Mutating a minibinder against a Corynebacterium Tyr recombinase domain-containing protein

Target sequence: MLRAQLLTILDLTTGAGLSSQEIRHLRGSDISPLELPERTVVQIAVRKKGVVSRVVPVVCPVRGHRLLTRAREVGQGYVFPIVGETMPRNAICHVAEELVEQGFPGFNAAALRNRWVVKLASDPGVPAAMLMKMAGIADLRVLHDLEADLPKFSPEDEARALLHCKGEDL

Starting binder: NKFDLSEKQEFLEDIFEEIFFLAALGGGNFFIEVIDMFDELLEAAENMTPEELEKYFKKKFKKLKKKIKKKNR

Structure prediction before any mutation:
């Protein structure tokens, strides 16, 4: 149980940028394939107060396969593995507490989601508008709190980035 | 290929406990590095055979283990 819970947390935080609350509410019916010309990937309809607030693609094939397999197993049930039928309010932090009791490090789910945000913010293929939409953030101020983790660029790197935007059609 | 993807998934799940054990040996300071290594393996798996992925894992695991051992002196 604990191993499956932790793997699911990692898939959904570092892999898809969900918060603890969003993980607790996620149902198998919220995960679906997305057919692209290149290949099929996975997408997650992330809910806030019962309404889809954003859609996040999961393009890692291993994580996508695990998430779709789990979604098919549970149907309209919870993606996050639980004992019984009722999702505890503390389900995610309980995993961290149980890890500490067993002699492993705990984790902070917000810090794990922030790893996903930093990865996308650092990817030149992900414009800021796309990041804000996928992450469900209203402004870029959240990146200020993550500044130490963001890549640093020289003026030459910045100039080359602007030249690349104008220079190649490929 | 779905068979190849399932094999990679099984491998990554099988080594997960070994990777997480390194975090226990290194304490809380290495948790993020362990998570980053697991994420790197997941990203790399797309472009690797299972044999290449296993070799890549062993290299990453050895490097992180040395780093933890050095800091625990």
């Amino acid at each position: 149980m604990l191993r499956a819970q932790l793997l699911t947390i990692l898939d959904l935080t570092t892999g898809a940028g969900l918060s603890s609350q969003e993980i607790r509410h996620l149902r198998g019916s919220d995960i679906s394939p997305l057919e692209l010309p290149e290949r099929t990937v996975v997408q997650i309809a992330v809910r806030k107060k019962g309404v889809v607030s954003r859609v996040v693609p999961v393009v890692c094939p291993v994580r996508g396969h695990r998430l779709l397999t789990r979604a098919r197993e549970v149907g309209q049930g919870y993606v996050f593995p639980i004992v019984g039928e009722t999702m505890p309010r503390n389900a995610i932090c309980h995993v961290a507490e149980e890890l500490v009791e067993q002699g492993f490090p705990g984790f902070n789910a917000a810090a794990l989601r922030n790893r996903w945000v930093v990865k996308l913010a650092s990817d030149p293929g992900v414009p800021a508008a796309m990041l804000m939409k996928m992450a469900g953030i209203a402004d870029l101020r959240v990146l200020h709190d993550l500044e130490a983790d963001l890549p640093k660029f020289s003026p030459e790197d910045e100039a080359r980035a602007l030249l690349h935007c104008k220079g190649e059609d490929l | 290929n779905k068979f190849d993807l399932s094999e990679k998934q099984e491998f990554l799940e099988d080594i997960f406990e070994e990777i997480f054990f390194l975090a226990a040996l290194g304490g809380g300071n290495f948790f993020i590095e362990v998570i980053d290594m697991f994420d790197e393996l997941l990203e790399a798996a797309e472009n690797m055979t299972p044999e290449e992925l296993e070799k890549y894992f062993k290299k990453k695991f050895k490097k992180l283990k040395k780093k933890i051992k050095k800091k625990n002196r």

All structures and binding effects described here were computed, and however plausible, none was measured.

1. F16Q/E17A/D39L scored far below the starting design, which remained the template. In that design, the binder's Phe16 lay against the target's Leu6, Leu7 and Leu10, Glu17 touched target Arg3, and Asp39 formed salt bridges with target Arg63 and Lys119. The variant could not be placed reliably, perhaps because it put a polar group among leucines and a greasy one beside charges.

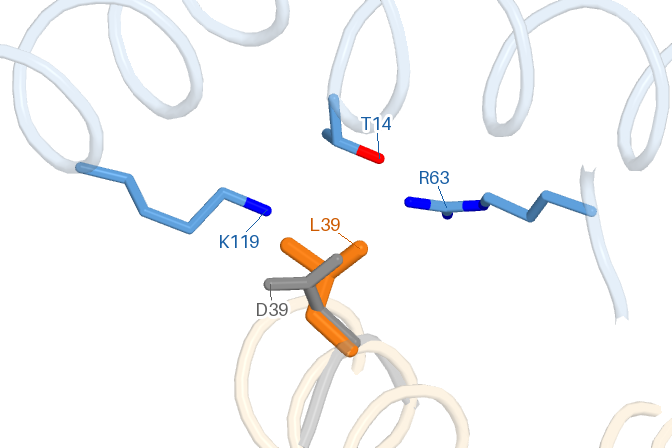
D39L near target Thr14, Arg63 and Lys119, with the variant laid onto the template's pose, the old side chain gray, the new one orange and target residues blue. The close-ups each come from a single predicted structure, whose polar contacts are dashed; the discussion ignores those that don't recur across predictions.

2. The predicted effect of G27A/D36S was strongly negative, and no dependable binding mode emerged. The binder's loop residue Gly27 had only grazed target Pro105, while Asp36 had paired with target Arg115. Serine cannot form that salt bridge, and alanine may have strained the loop, so either could have been responsible.

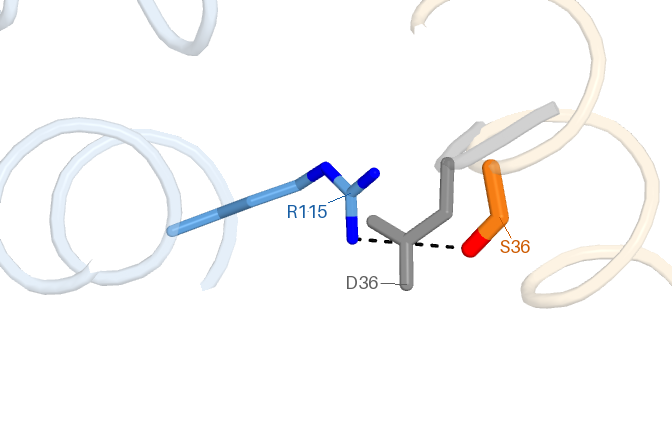
D36S beside target Arg115.

3. L12Y/F20Y/F31W/L42A underperformed badly in silico. In the template, binder Leu12 and Leu42 both touched target Val62, Phe20 met target Leu6, Leu99 and Phe104, and Phe31 rested on target Pro105 and Phe107. Enlarging three side chains while trimming another may have spoiled the fit, although the variant's position was too uncertain to tell.

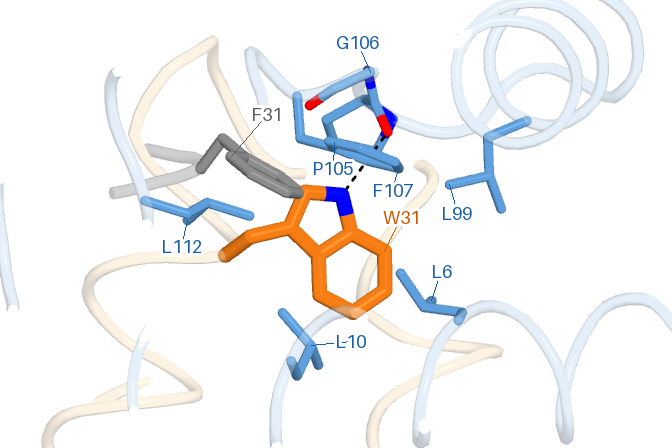
F31W among target Leu10, Pro105, Phe107 and Leu112.

4. Q9K/E13M was expected to be a much weaker binder, and its placement was unresolved. Binder Gln9 had hydrogen-bonded to target His65 and leaned on Arg66, which also formed a salt bridge with binder Glu13. Adding a positive charge and removing a negative one beside that arginine was plausibly unfavorable.

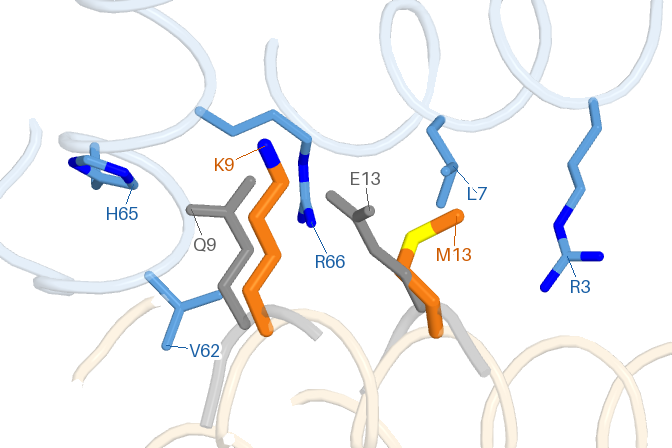
Q9K and E13M near target Arg3, His65 and Arg66.

5. F20M/F31H/L42A scored far below the template, with no trustworthy complex. Binder Phe20 and Phe31 had covered the nonpolar target loop around Phe104 and Pro105, and Leu42 had contacted target Cys60, Val62 and Arg63. Flexible methionine, polar histidine and short alanine may together have offered too little firm packing.

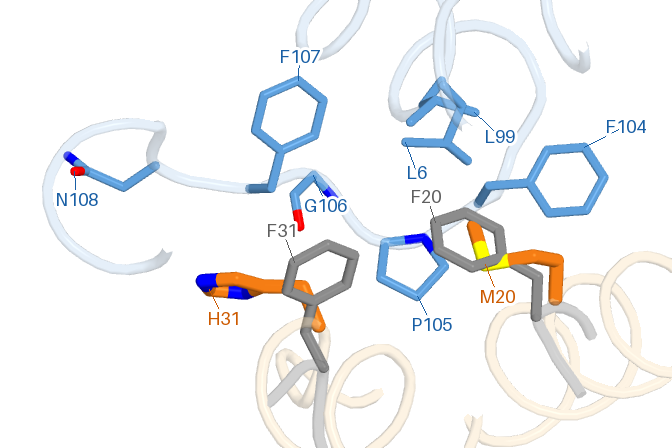
F20M and F31H near target Leu6, Phe104, Pro105 and Phe107.

6. For Q9S/A24S/I35N, the predicted effect was large and negative. The variant had no well-defined position on the target. Besides shortening binder Gln9, it made two nonpolar sites polar: Ala24, against target Phe104, and Ile35, against target Leu10 and Leu112. Burying an amide between leucines is usually costly, making I35N a reasonable but unproven suspect.

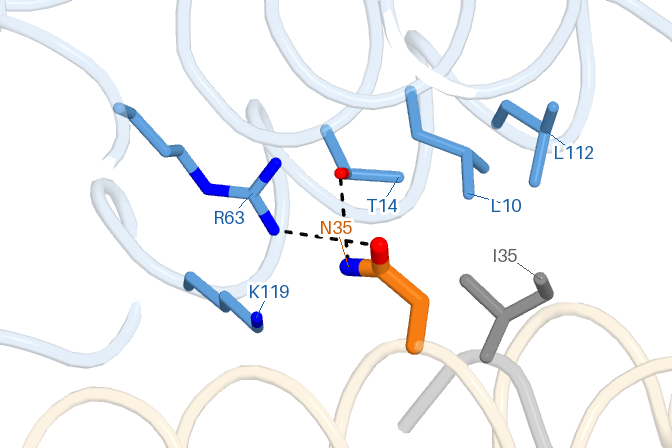
I35N near target Leu10, Thr14 and Leu112.

7. L5E/F20L/I32R/E46D fell far below the template in silico and yielded no reliable pose. Binder Leu5, which had nestled against target Pro61, Val62 and His65, became charged, and position 32 brought an arginine next to target Arg115. The mutations also shortened Glu46, the salt-bridge partner of target Arg39, and shrank Phe20 beside target Leu6. Their effects could not be separated.

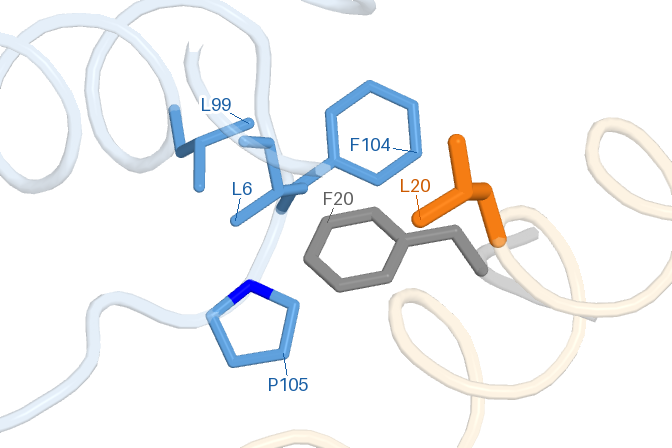
F20L near target Leu6, Leu99 and Phe104, with the variant laid onto the template's pose.

8. Much weaker binding was expected of L5A/E17A/F31M/D36E, whose docking was uncertain. The alanines left less to contact the target's Val62 and Arg3, and methionine removed the binder's ring from target Pro105 and Phe107. Glu36 kept the charge facing target Arg115, but its extra length may have altered the pairing.

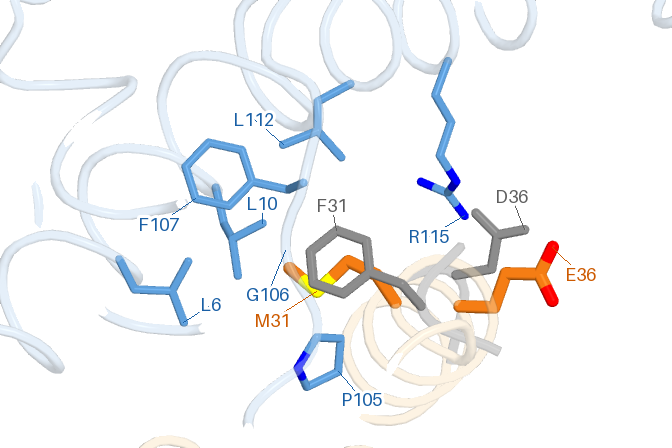
F31M and D36E near target Pro105, Phe107 and Arg115.

9. F16A alone scored far below the template. Cutting the binder's ring back to a methyl group was enough to leave the complex without a convincing pose. As a single mutation, it gave direct evidence that this position mattered, probably because the target's Leu6, Leu7 and Leu10 needed a sizable nonpolar partner.

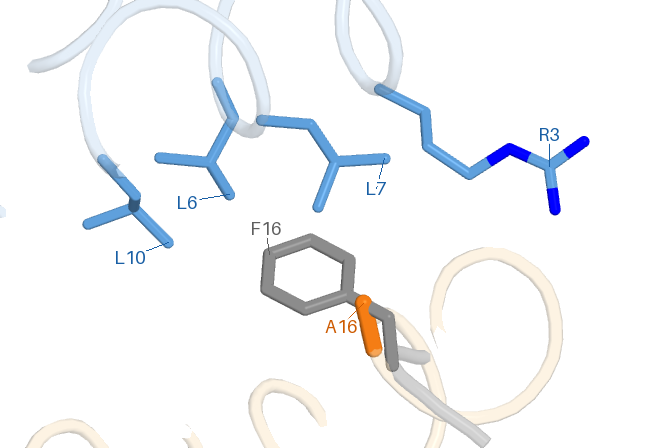
F16A facing target Arg3, Leu6, Leu7 and Leu10.

10. L5R/E17R/D36E underperformed by a wide margin in silico, again without a settled binding mode. Arginines replaced the binder's nonpolar contact with target Pro61 and Val62 and its acid beside target Arg3, while the partner of target Arg115 grew longer. Repulsion from an already arginine-rich surface was one possible cause.

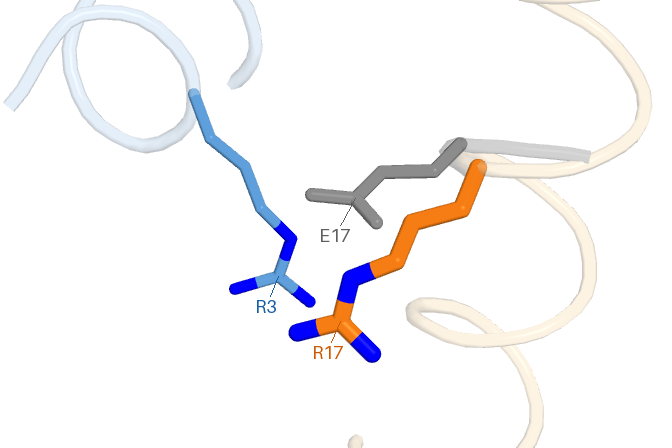
E17R beside target Arg3, with the variant laid onto the template's pose.

11. E17M/A24W/D39N had a strongly negative predicted effect. It neutralized the binder's acids facing target Arg3, Arg63 and Lys119, and put a bulky ring where Ala24 had met target Phe104. Crowding was conceivable, but no credible pose was available to check it.

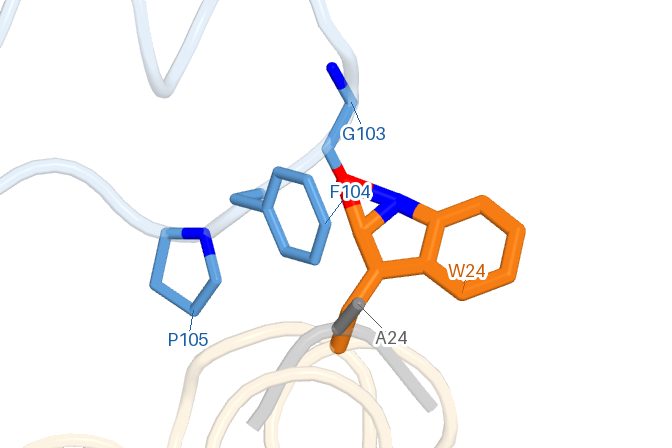
A24W beside target Gly103, Phe104 and Pro105.

12. F20L outperformed the template in silico and replaced it. Binder Leu20 kept the contacts with target Leu6 and Phe104 but no longer reached Leu99, and binder Asp39 gained a hydrogen bond to target Thr14. The smaller side chain may have let the helices settle more comfortably. This also suggested that variant 7 had suffered from its other mutations, or from the combination.

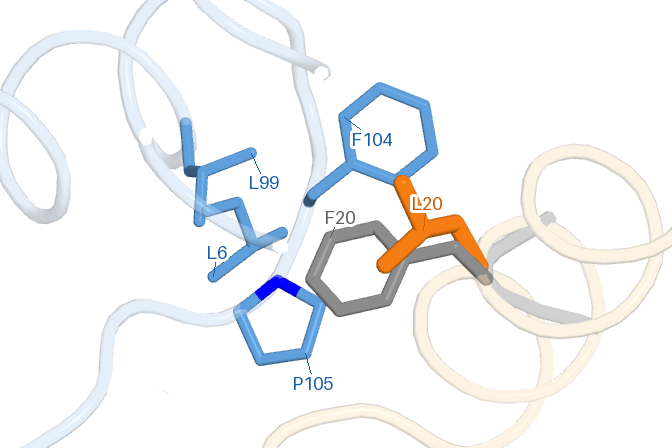
F20L among target Leu6, Leu99, Phe104 and Pro105.

13. K2D/A24K/L42N was expected to be a stronger binder and became the template. Binder Lys24 lay along target Gly103 and Phe104 and hydrogen-bonded to the backbone of Gln102. Asn42 gave up leucine's contact with target Val62, stayed against Arg63 and added a hydrogen bond to Arg66. Asp2 made no lasting target contact. The new polar bonds may have outweighed the losses, which included binder Glu13's salt bridge to target Arg66 and Leu20's contact with target Phe104.

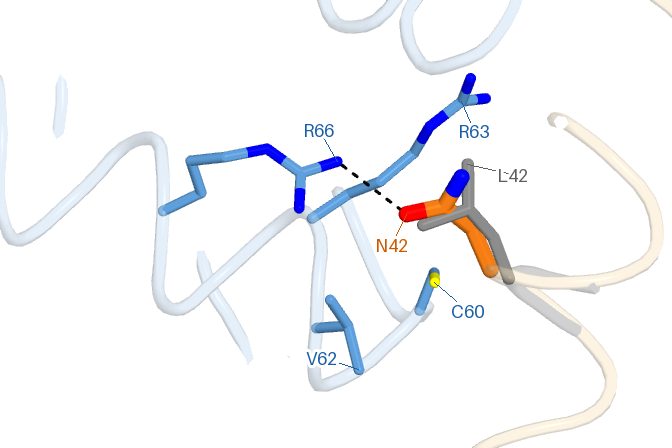
L42N near target Cys60, Val62, Arg63 and Arg66.

14. F21I/K24F/I35N/D39E scored far below the new template and could not be docked with confidence. Phenylalanine could not make binder Lys24's hydrogen bond to target Gln102, and asparagine again replaced the nonpolar Ile35 against target Leu10. Position 39 grew longer beside target Arg63 and Lys119, whereas Phe21 had only brushed target Phe104. Sharing I35N with variant 6 deepened suspicion of that mutation without isolating it.

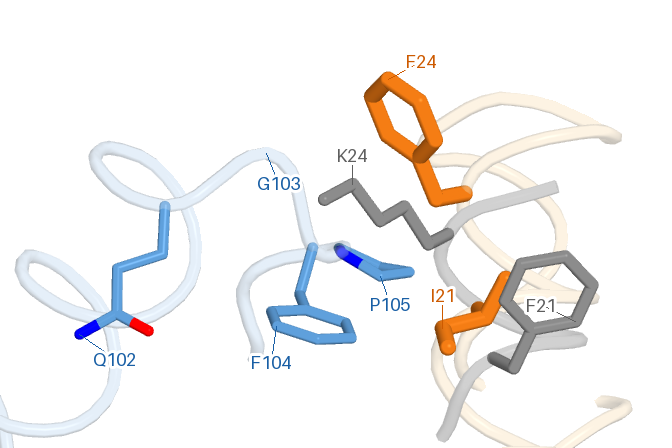
K24F and F21I along target Gln102, Gly103, Phe104 and Pro105.

15. The predicted effect of F21E/I32L was positive, and both mutations were carried forward. Binder Glu21 merely skimmed target Phe104, as the phenylalanine had, and position 32 exchanged packing on target Arg115 for a faint touch on Leu112. Elsewhere, binder Leu20 picked up target Arg3 and Phe104, while Glu13 lost a backbone hydrogen bond with that arginine. The mutated residues' own contacts did not explain the gain.

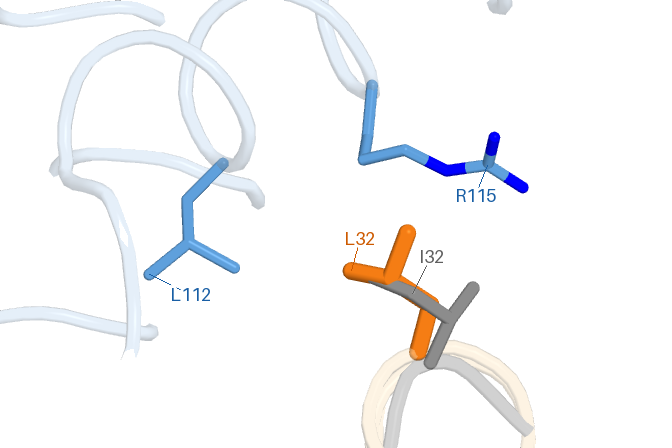
I32L near target Leu112 and Arg115.

16. E43D scored about level with the template, which was kept. Binder Glu43 had rested on target Cys60, whereas the shorter Asp43 formed a salt bridge with target Lys119, and binder Asp39 regained its hydrogen bond to target Thr14. Either acid seemed acceptable here.

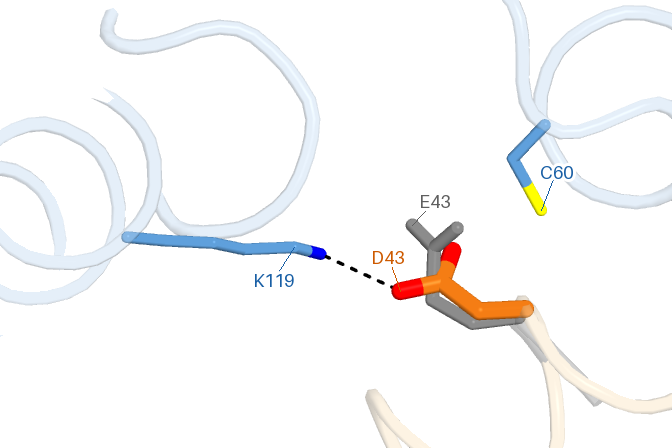
E43D near target Cys60 and Lys119.

17. Q9S/F16L/G28E/D39N outperformed the template in silico and was adopted. Binder position 9 switched its hydrogen bond from target His65 to Arg66. Leu16 held target Arg3, Leu6 and Leu7 but let go of Leu10, and loop residue Glu28 hardly touched target Pro105. Asn39 traded salt bridges for hydrogen bonds to target Thr14 and Arg63. Binder Glu13 gained contact with target Leu7, while Glu17's salt bridge to target Arg3 and Lys24's bond to target Gln102 disappeared. No single mutation could be credited, but Q9S and D39N, present in variants 6 and 11 respectively, were evidently tolerated in this setting.

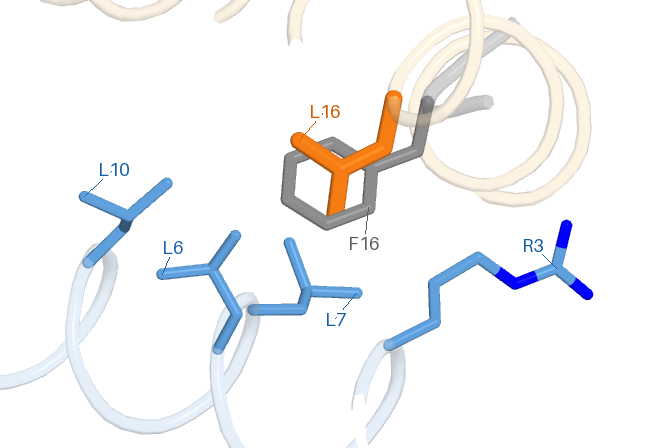
F16L facing target Arg3, Leu6, Leu7 and Leu10.

Variant 17 was the best design overall, with a confidently modelled interface and a score far above the start. It carried K2D/Q9S/F16L/F20L/F21E/A24K/G28E/I32L/D39N/L42N.

Final binder: NDFDLSEKSEFLEDILEEILELAKLGGENFFLEVIDMFNELNEAAENMTPEELEKYFKKKFKKLKKKIKKKNR

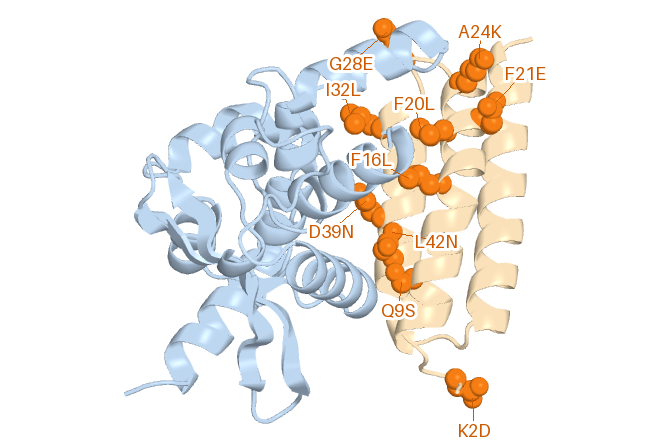
The final complex, with the target pale blue, the binder pale orange and side chains that differ from the start as orange spheres.

The predictions favored a nonpolar core over the target's Leu6, Leu7, Leu10 and Phe104–Phe107 loop. Binder position 16 needed a substantial hydrophobic side chain, with phenylalanine or leucine serving and alanine falling short, and position 20 did better with leucine than phenylalanine. Binder Phe31, Ile35 and Phe38 completed this core, while Leu5 and Leu12 covered target Val62.

Around the core, the models favored acidic or hydrogen-bonding partners for the target's basic residues: binder Asp36 for Arg115, Glu46 for Arg39, either acid at position 43 for Lys119, and Ser9, Asn39 and Asn42 for Arg63 and Arg66. Binder Lys24 fitted along target Gly103 and Phe104. Apart from alanine at 16, the changes to avoid were seen only in combinations and remain tentative: polar residues at binder positions 16 and 35, large rings at 24, replacements for Leu5, Phe31 or Asp36, and new positive charges facing the target's arginines.